Client: The target is a sulfotransferase family protein from Mameliella: MKPRFFQVGFNRCGTTSIADMLERQGLTAVHHSYLRDGEKRNIALTIADNLEQGRPPLDGMDDIDAFTDVEYTSEERIVEGYKHFREIAAAYPEMKFILNIRKRDDWIKSRLGFANYPERYAACYGLTREQVIEKWERDWDTHLAAVRAEIPAERLLIMDIDAPDPEAVNAFFDFDAGSAFRRRNKSINGPLAKWAQKALPKGLVKAVPNRWKNYLKDF

My starting nanobody, numbered sequentially along its chain, is: ELQLVESGGGLVQAGGSLTVSCAASGDLRRLYSMGWSRQAPGKERELVAEIDNEGRTIYADTVKGRFTISRDNAKNTLYLQMNSLKPEDTAMYYCAAATKPDQLEYDHWGQGTQVTVSG

Structure prediction before any mutation:
């Protein structure tokens, strides 16, 4: 019913920009967490609890149009909600999916510099820092391949931060002629174009030379 | 230990604007998230805005589009800009912080600053 868009890409791939864009188009979009009854709740934990209880994955969030940055990460528990795209696709036949990607090395660098993210993964899975990076490289390759293979092309938008395509973005969100979303998008096409320019890589963020070696030694 | 001190509350007319501030005694960059909660007389405390260490924000529906949360890491200060204030926004406003990345609940709270909207 209300849920229309689900981001299936990893965190640290421009997820805040996606939610901001959708909100500027008049959608109710959430990223990572949402408020209910005056309390903060996590999207990924809500999905995990629903699935454990045999409920629809987005039960209790049916007033929300779009879900981004769907993960929870702690030293004791990690829920990568974007990996539940199969259950989402089955339960919500009209759901459209957004696969946000970037250069893999830039994504790993972003995670390595984000709070204690490597340490949380290391603690939760009992891994070394090097093994966490190897896990992330495998997860990247495996998850992106699965999404591309298993979500029909007409239900999937690939948003590459390193190769922006504002026309594809506008077409994906404007696909339903005469919809309230389409009319609002036309009124504020600037936000979509602005997002695409903002999402352009600085291009000059350096390739990842031996900087991985320094991060690997921080354990 | 982290201390949070709110300031900037006061009396304002309906339709007006006000900024409340929260000075932190520690480095904001090490906090997982910070937020503003409010409690009106006879009501339960409710989270109205949060900002995390990536700059991601969430807002309660009752304040969305009117309130803006922001942080200044150089000054170790959290802000809440409140525009188009309504009498229903009258409450004690509390600054709060989560010091660990796995926390859904805040573990540090300020003493609050009163915001009163007349009219």
């Amino acid at each position: 019913m209300k849920p229309r868009f689900f981001q299936v890409g990893f965190n640290r791939c421009g997820t805040t920009s996606i939610a901001d864009m959708l909100e500027r188009q008049g959608l109710t979009a959430v990223h990572h967490s949402y408020l209910r009854d005056g309390e903060k709740r996590n999207i990924a934990l809500t999905i995990a609890d629903n699935l454990e209880q045999g409920r629809p994955p987005l039960d209790g969030m049916d007033d929300i149009d779009a879900f981004t940055d769907v993960e929870y990460t702690s030293e004791e528990r990690i829920v990568e909600g974007y990996k539940h795209f199969r259950e989402i696709a089955a339960a919500y036949p009209e759901m459209k999916f957004i696969l946000n990607i970037r250069k893999r090395d830039d994504w790993i660098k972003s995670r390595l510099g984000f709070a204690n993210y490597p340490e949380r993964y290391a603690a939760c899975y009992g891994l070394t820092r090097e093994q966490v990076i190897e896990k992330w490289e495998r997860d990247w390759d495996t998850h992106l391949a699965a999404v591309r293979a298993e979500i029909p092309a007409e239900r999937l938008l690939i948003m590459d931060i390193d190769a922006p395509d504002p026309e594809a973005v506008n077409a994906f969100f404007d696909f339903d002629a005469g919809s309230a979303f389409r009319r609002r998008n036309k009124s504020i096409n600037g936000p979509l174009a602005k997002w695409a320019q903002k999402a352009l890589p600085k291009g000059l963020v350096k390739a990842v030379p031996n900087r991985w070696k320094n991060y690997l030694k921080d354990f | 230990e982290l201390q949070l001190v709110e300031s900037g509350g006061g009396l304002v007319q309906a339709g007006g604007s006000l900024t409340v501030s929260c000075a932190a005694s520690g480095d904001l960059r090490r906090l997982y998230s910070m937020g503003w909660s409010r409690q009106a007389p006879g009501k339960e405390r409710e989270l109205v805005a949060e900002i995390d260490n990536e700059g991601r924000t969430i807002y309660a529906d009752t304040v969305k589009g009117r309130f803006t949360i922001s942080r200044d890491n150089a000054k170790n200060t959290l802000y809440l800009q409140m525009n188009s204030l309504k009498p229903e926004d009258t409450a004690m406003y509390y600054c709060a912080a989560a010091t660990k990345p796995d926390q859904l609940e805040y573990d540090h709270w300020g003493q609050g600053t009163q915001v009163t909207v007349s009219g």

Consultant: All structures and binding effects here are computed predictions, not measurements.

Client: In the binder, R56 lies against target T16, H31 and H32 and forms a salt bridge with D69, while P101 rests on target R120. Any binding penalty from R56T with P101E?

Consultant: Yes, a large predicted penalty, with no reliable pose. Losing arginine's reach or proline's rigidity could be responsible.

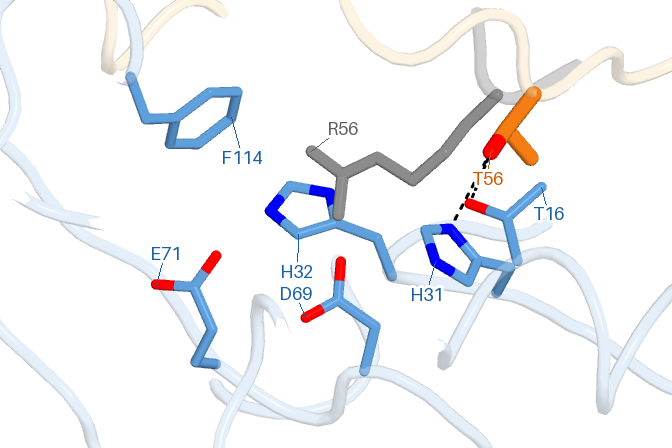
R56T near target T16, H31, H32 and D69, with the old side chain gray, the new orange and target residues blue. Throughout, dashed lines are the polar contacts of just the one model drawn; only those that persist from model to model count as bonds in the text.

Client: Categorise E50I with P101L. Binder E50 forms a salt bridge with target K40, and P101 meets target R120.

Consultant: Strongly affinity-reducing, as modelled. The mutant has no convincing placement, perhaps because isoleucine cannot pair with lysine's charge, though the proline is also gone.

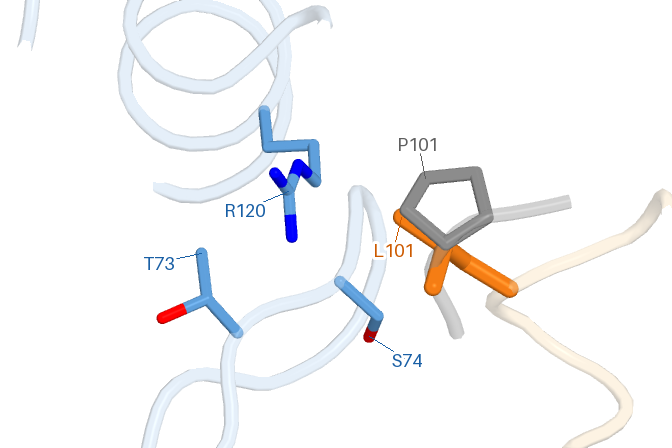
P101L laid onto the parent's pose, near target R120.

Client: Binder E54 pairs with target R12 and touches F114; D102 touches target S74 and makes a backbone hydrogen bond to Y72. Can I order E54Y with D102G without losing binding?

Consultant: No, predicted binding drops, and the pose is uncertain. Tyrosine gives up the salt bridge and glycine may loosen CDR3; either could matter.

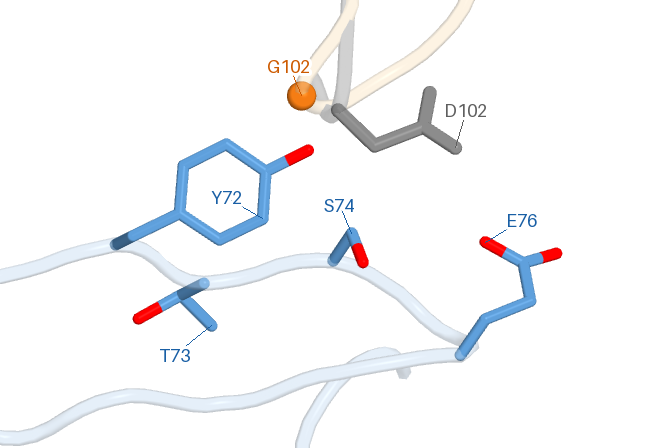
D102G beside target Y72, T73 and S74.

Client: Binder Y32 grazes target R120, and I58 nestles against target S33, Y34, L35 and K40. Does Y32F with I58F improve on the parent?

Consultant: No, computed binding declines sharply, leaving no dependable pose. Phenylalanine may be too bulky against those target strands.

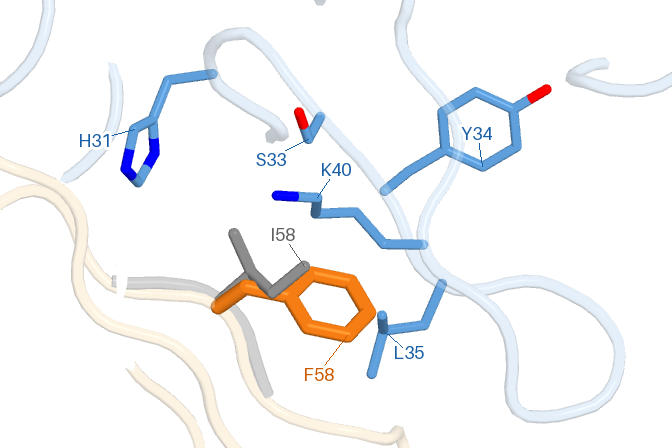
I58F laid onto the parent's pose, near target S33, Y34, L35 and K40.

Client: Any penalty from Y32I with L104F? Binder Y32 skims target R120, and L104 leans on target Y72.

Consultant: Yes, a heavy one is predicted. No clear pose emerges; possibly the ring at 104 crowds the target.

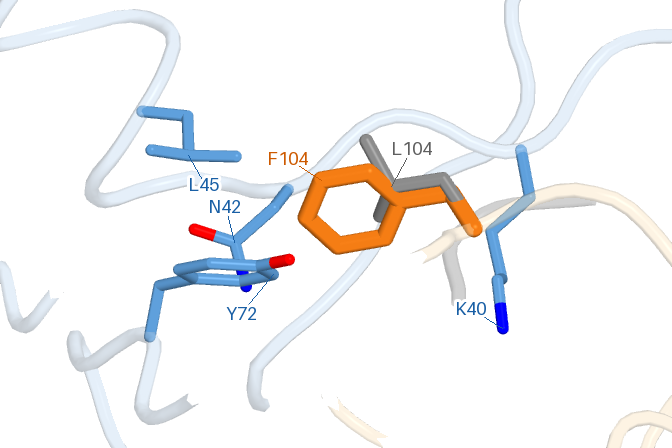
L104F laid onto the parent's pose, near target K40 and Y72.

Client: Categorise R56N with T57R. Binder R56 bridges to target D69, while T57 just reaches target H31.

Consultant: Affinity-reducing in the prediction, with the placement unresolved. An arginine one position along apparently cannot substitute for the original.

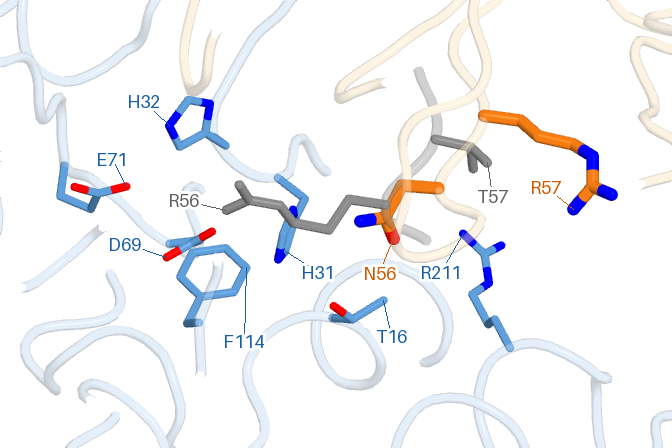
R56N and T57R near target H31 and D69.

Client: Binder R29 has no stable target contact, and N53 brushes target F114 and A115. Can I safely order R29S with N53G?

Consultant: Yes, binding is expected to improve, so this becomes the parent. The pose moves, but neither new residue holds the target, so their contacts don't explain the gain.

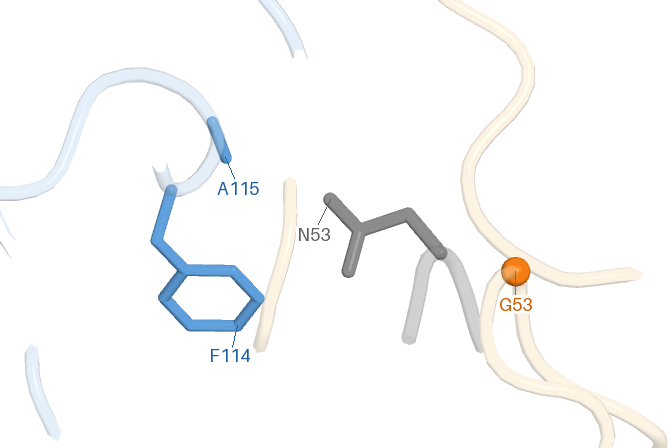
N53G near target F114 and A115.

Client: Binder E54 still meets target R12 and F114, while Y59 grazes target L35. Does E54Y with Y59S bind better than this parent?

Consultant: No, predicted binding falls steeply, without a trustworthy pose. Both mutants containing E54Y fare worse, suggesting the charge matters, though neither isolates it.

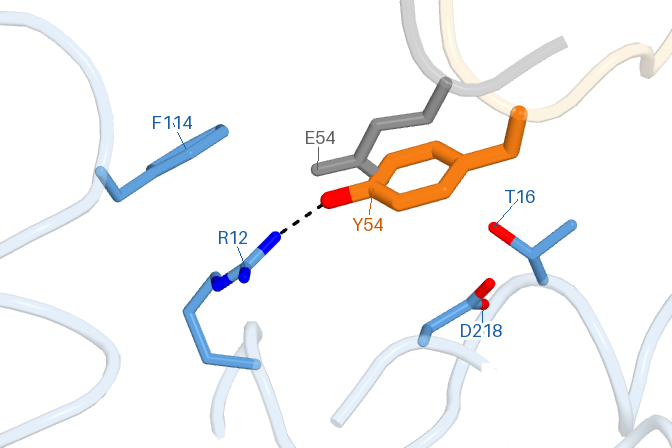
E54Y beside target R12 and F114.

Client: Any penalty from P101I with D102S? Binder P101 rests on target R120; D102 now pairs with that arginine, touching target Y72 near the like-charged E71.

Consultant: Yes, a large computed penalty, and no settled pose. CDR3 may need proline's shape, aspartate's charge, or both.

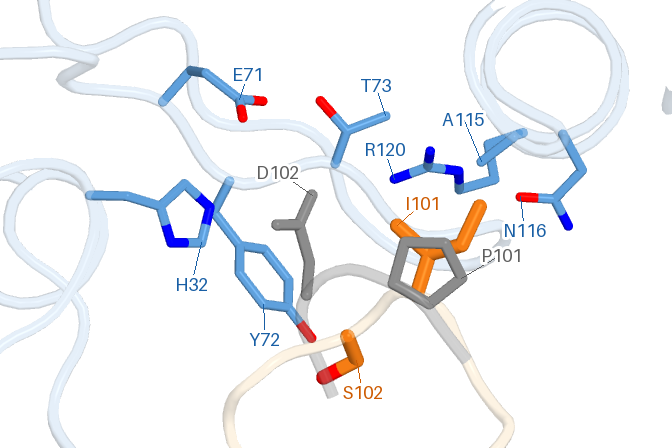
P101I and D102S laid onto the parent's pose, near target E71, Y72 and R120.

Client: Categorise Y32N with D102G. Binder Y32 now lacks a lasting contact, while D102 engages target Y72 and R120.

Consultant: Predicted to be strongly affinity-reducing. The new contacts are uncertain, but every pair replacing D102 has done worse, which implicates the aspartate.

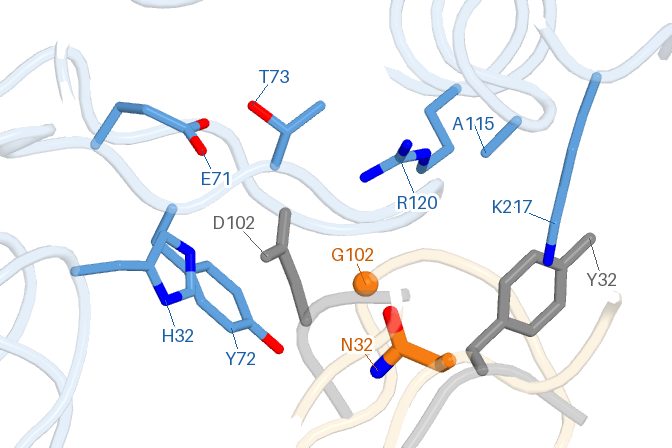
Y32N and D102G laid onto the parent's pose, near target Y72, A115 and R120.

Client: Can I order E54M with P101T without worry? Binder E54 contacts target R12 and F114, and P101 target R120.

Consultant: No, expect much weaker binding. No firm pose is found. Methionine could plausibly pack against phenylalanine, but offers arginine no opposite charge.

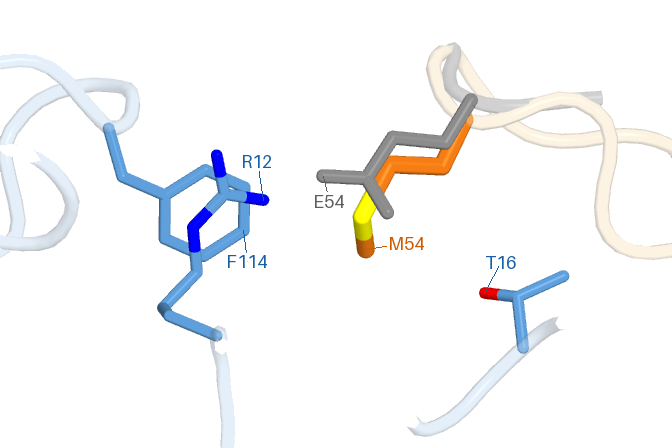
E54M laid onto the parent's pose, near target R12 and F114.

Client: Binder R56 meets target H31 and D69, and I58 meets target Y34, L35 and K40. Is R56L with I58F an improvement?

Consultant: No, modelled binding declines greatly, and the placement is unclear. The lost salt bridge or the bulkier residue at 58 could account for it.

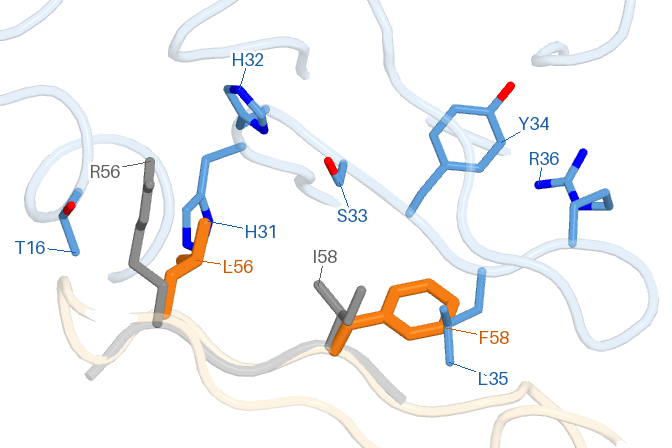
R56L and I58F laid onto the parent's pose, near target H31, Y34 and L35.

Client: Any penalty from E54D with I58E? Binder E54 reaches target R12, and I58 covers target Y34, L35 and K40.

Consultant: Yes, a severe one is predicted, with no credible pose. Aspartate keeps the charge but may fall short, and glutamate probably suits the hydrophobic patch poorly.

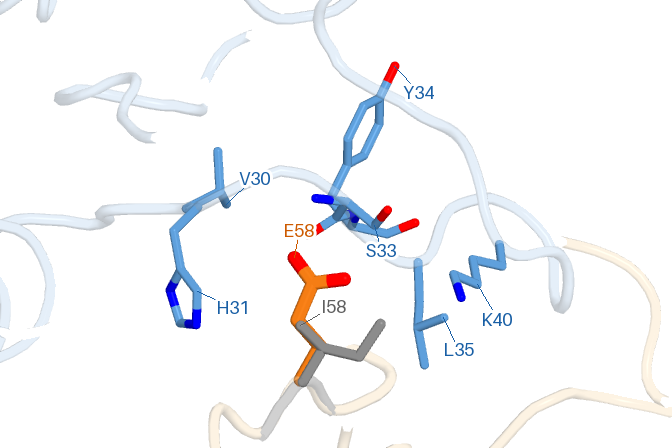
I58E laid onto the parent's pose, near target Y34, L35 and K40.

Client: Categorise L28T with L31I. Neither leucine, both in the binder's CDR1, consistently touches the target.

Consultant: Affinity-enhancing, as computed, so both changes join the parent. The binder repositions, yet neither replacement makes a stable contact, leaving the cause unclear.

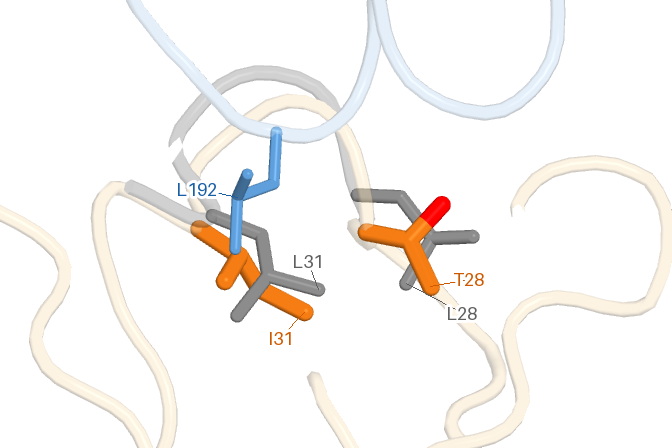
L28T and L31I near target L192, with the old binder laid onto the new pose.

Client: Binder Y32 now brushes target A115, and G53 has no regular partner. Can I order Y32N with G53K and keep binding?

Consultant: No, predicted binding drops sharply. Binder N32 still brushes A115, and K53 finds no partner. The pose shifts: binder L104 gains contact with target N42, while D102 loses its hydrogen bond to the target's T73 backbone. The harm may therefore be indirect.

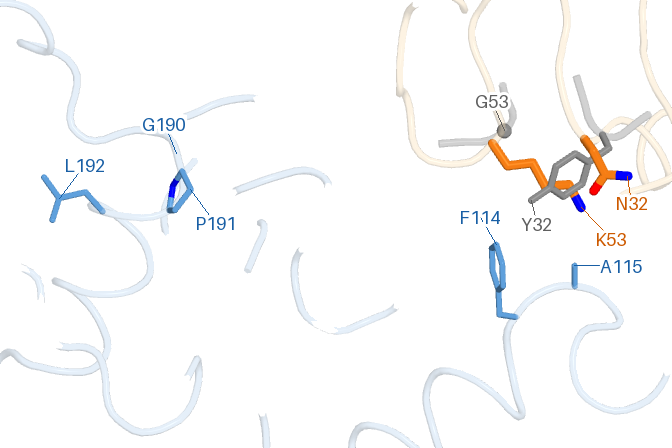
Y32N and G53K near target F114 and A115.

Client: Binder S33 has no persistent contact; R56 now hydrogen-bonds to target T16 and lies against H31. Does S33M with R56G beat the parent?

Consultant: No, computed binding is far weaker, with no reliable placement. Glycine may leave CDR2 too flexible, or methionine may fit badly.

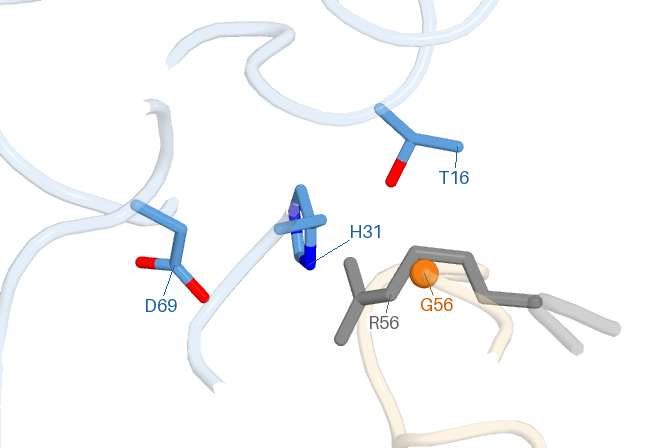
R56G near target T16, H31 and D69.

Client: Any penalty from T28I with R56Q? Binder T28 lacks a stable contact, and R56 engages target T16 and H31.

Consultant: None; it's a predicted bonus, and both changes stay. Binder Q56 only skims T16 and H31, and I28 grazes target W212, but the pose shifts so that binder I31 and M34 pack against that tryptophan. This hydrophobic contact may explain the gain. The parent already lacks the salt bridge to target D69, perhaps making arginine easier to replace.

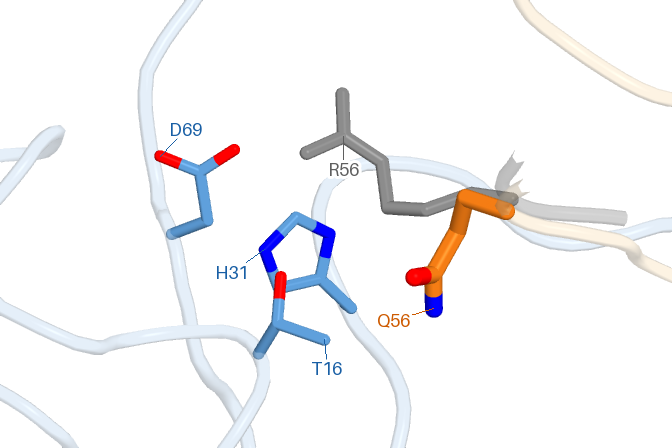
R56Q near target T16, H31 and D69.

Client: Which design comes out best overall?

Consultant: The one carrying L28I, R29S, L31I, N53G and R56Q. Its predicted binding is far better than the start's, with moderate confidence in the interface: ELQLVESGGGLVQAGGSLTVSCAASGDISRIYSMGWSRQAPGKERELVAEIDGEGQTIYADTVKGRFTISRDNAKNTLYLQMNSLKPEDTAMYYCAAATKPDQLEYDHWGQGTQVTVSG

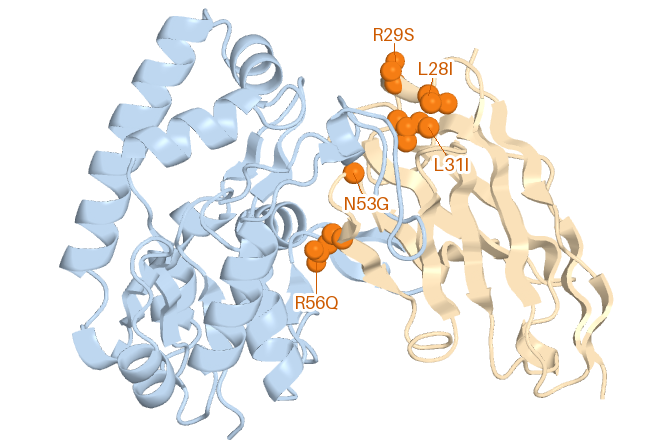
The final complex, with the target pale blue, the binder pale orange and side chains differing from the start as orange spheres.

Client: What does this target want from a binder?

Consultant: The predictions favor glutamates at binder 50 and 54, pairing with target K40 and R12, and a branched hydrophobic residue, I58, against target Y34 and L35. Framework L47 also meets target L35 and makes a backbone hydrogen bond with G38.

In CDR3, they favor P101 against target R120, and D102 hydrogen-bonding with target H32, Y72 and T73, while binder Q103 and L104 engage target K40. In CDR1, hydrophobic I31 and M34 cover target W212, and Y32 hydrogen-bonds to target N116. Framework R71 and N73 add packing against target W212 and V208. Glycine at binder 53 and glutamine at 56 suit this final setting.

The predictions argue against removing those acids, shortening E54, putting a ring or charge at 58, or replacing Y32 or P101. Because the changes all come in pairs, each warning about a single position remains an inference.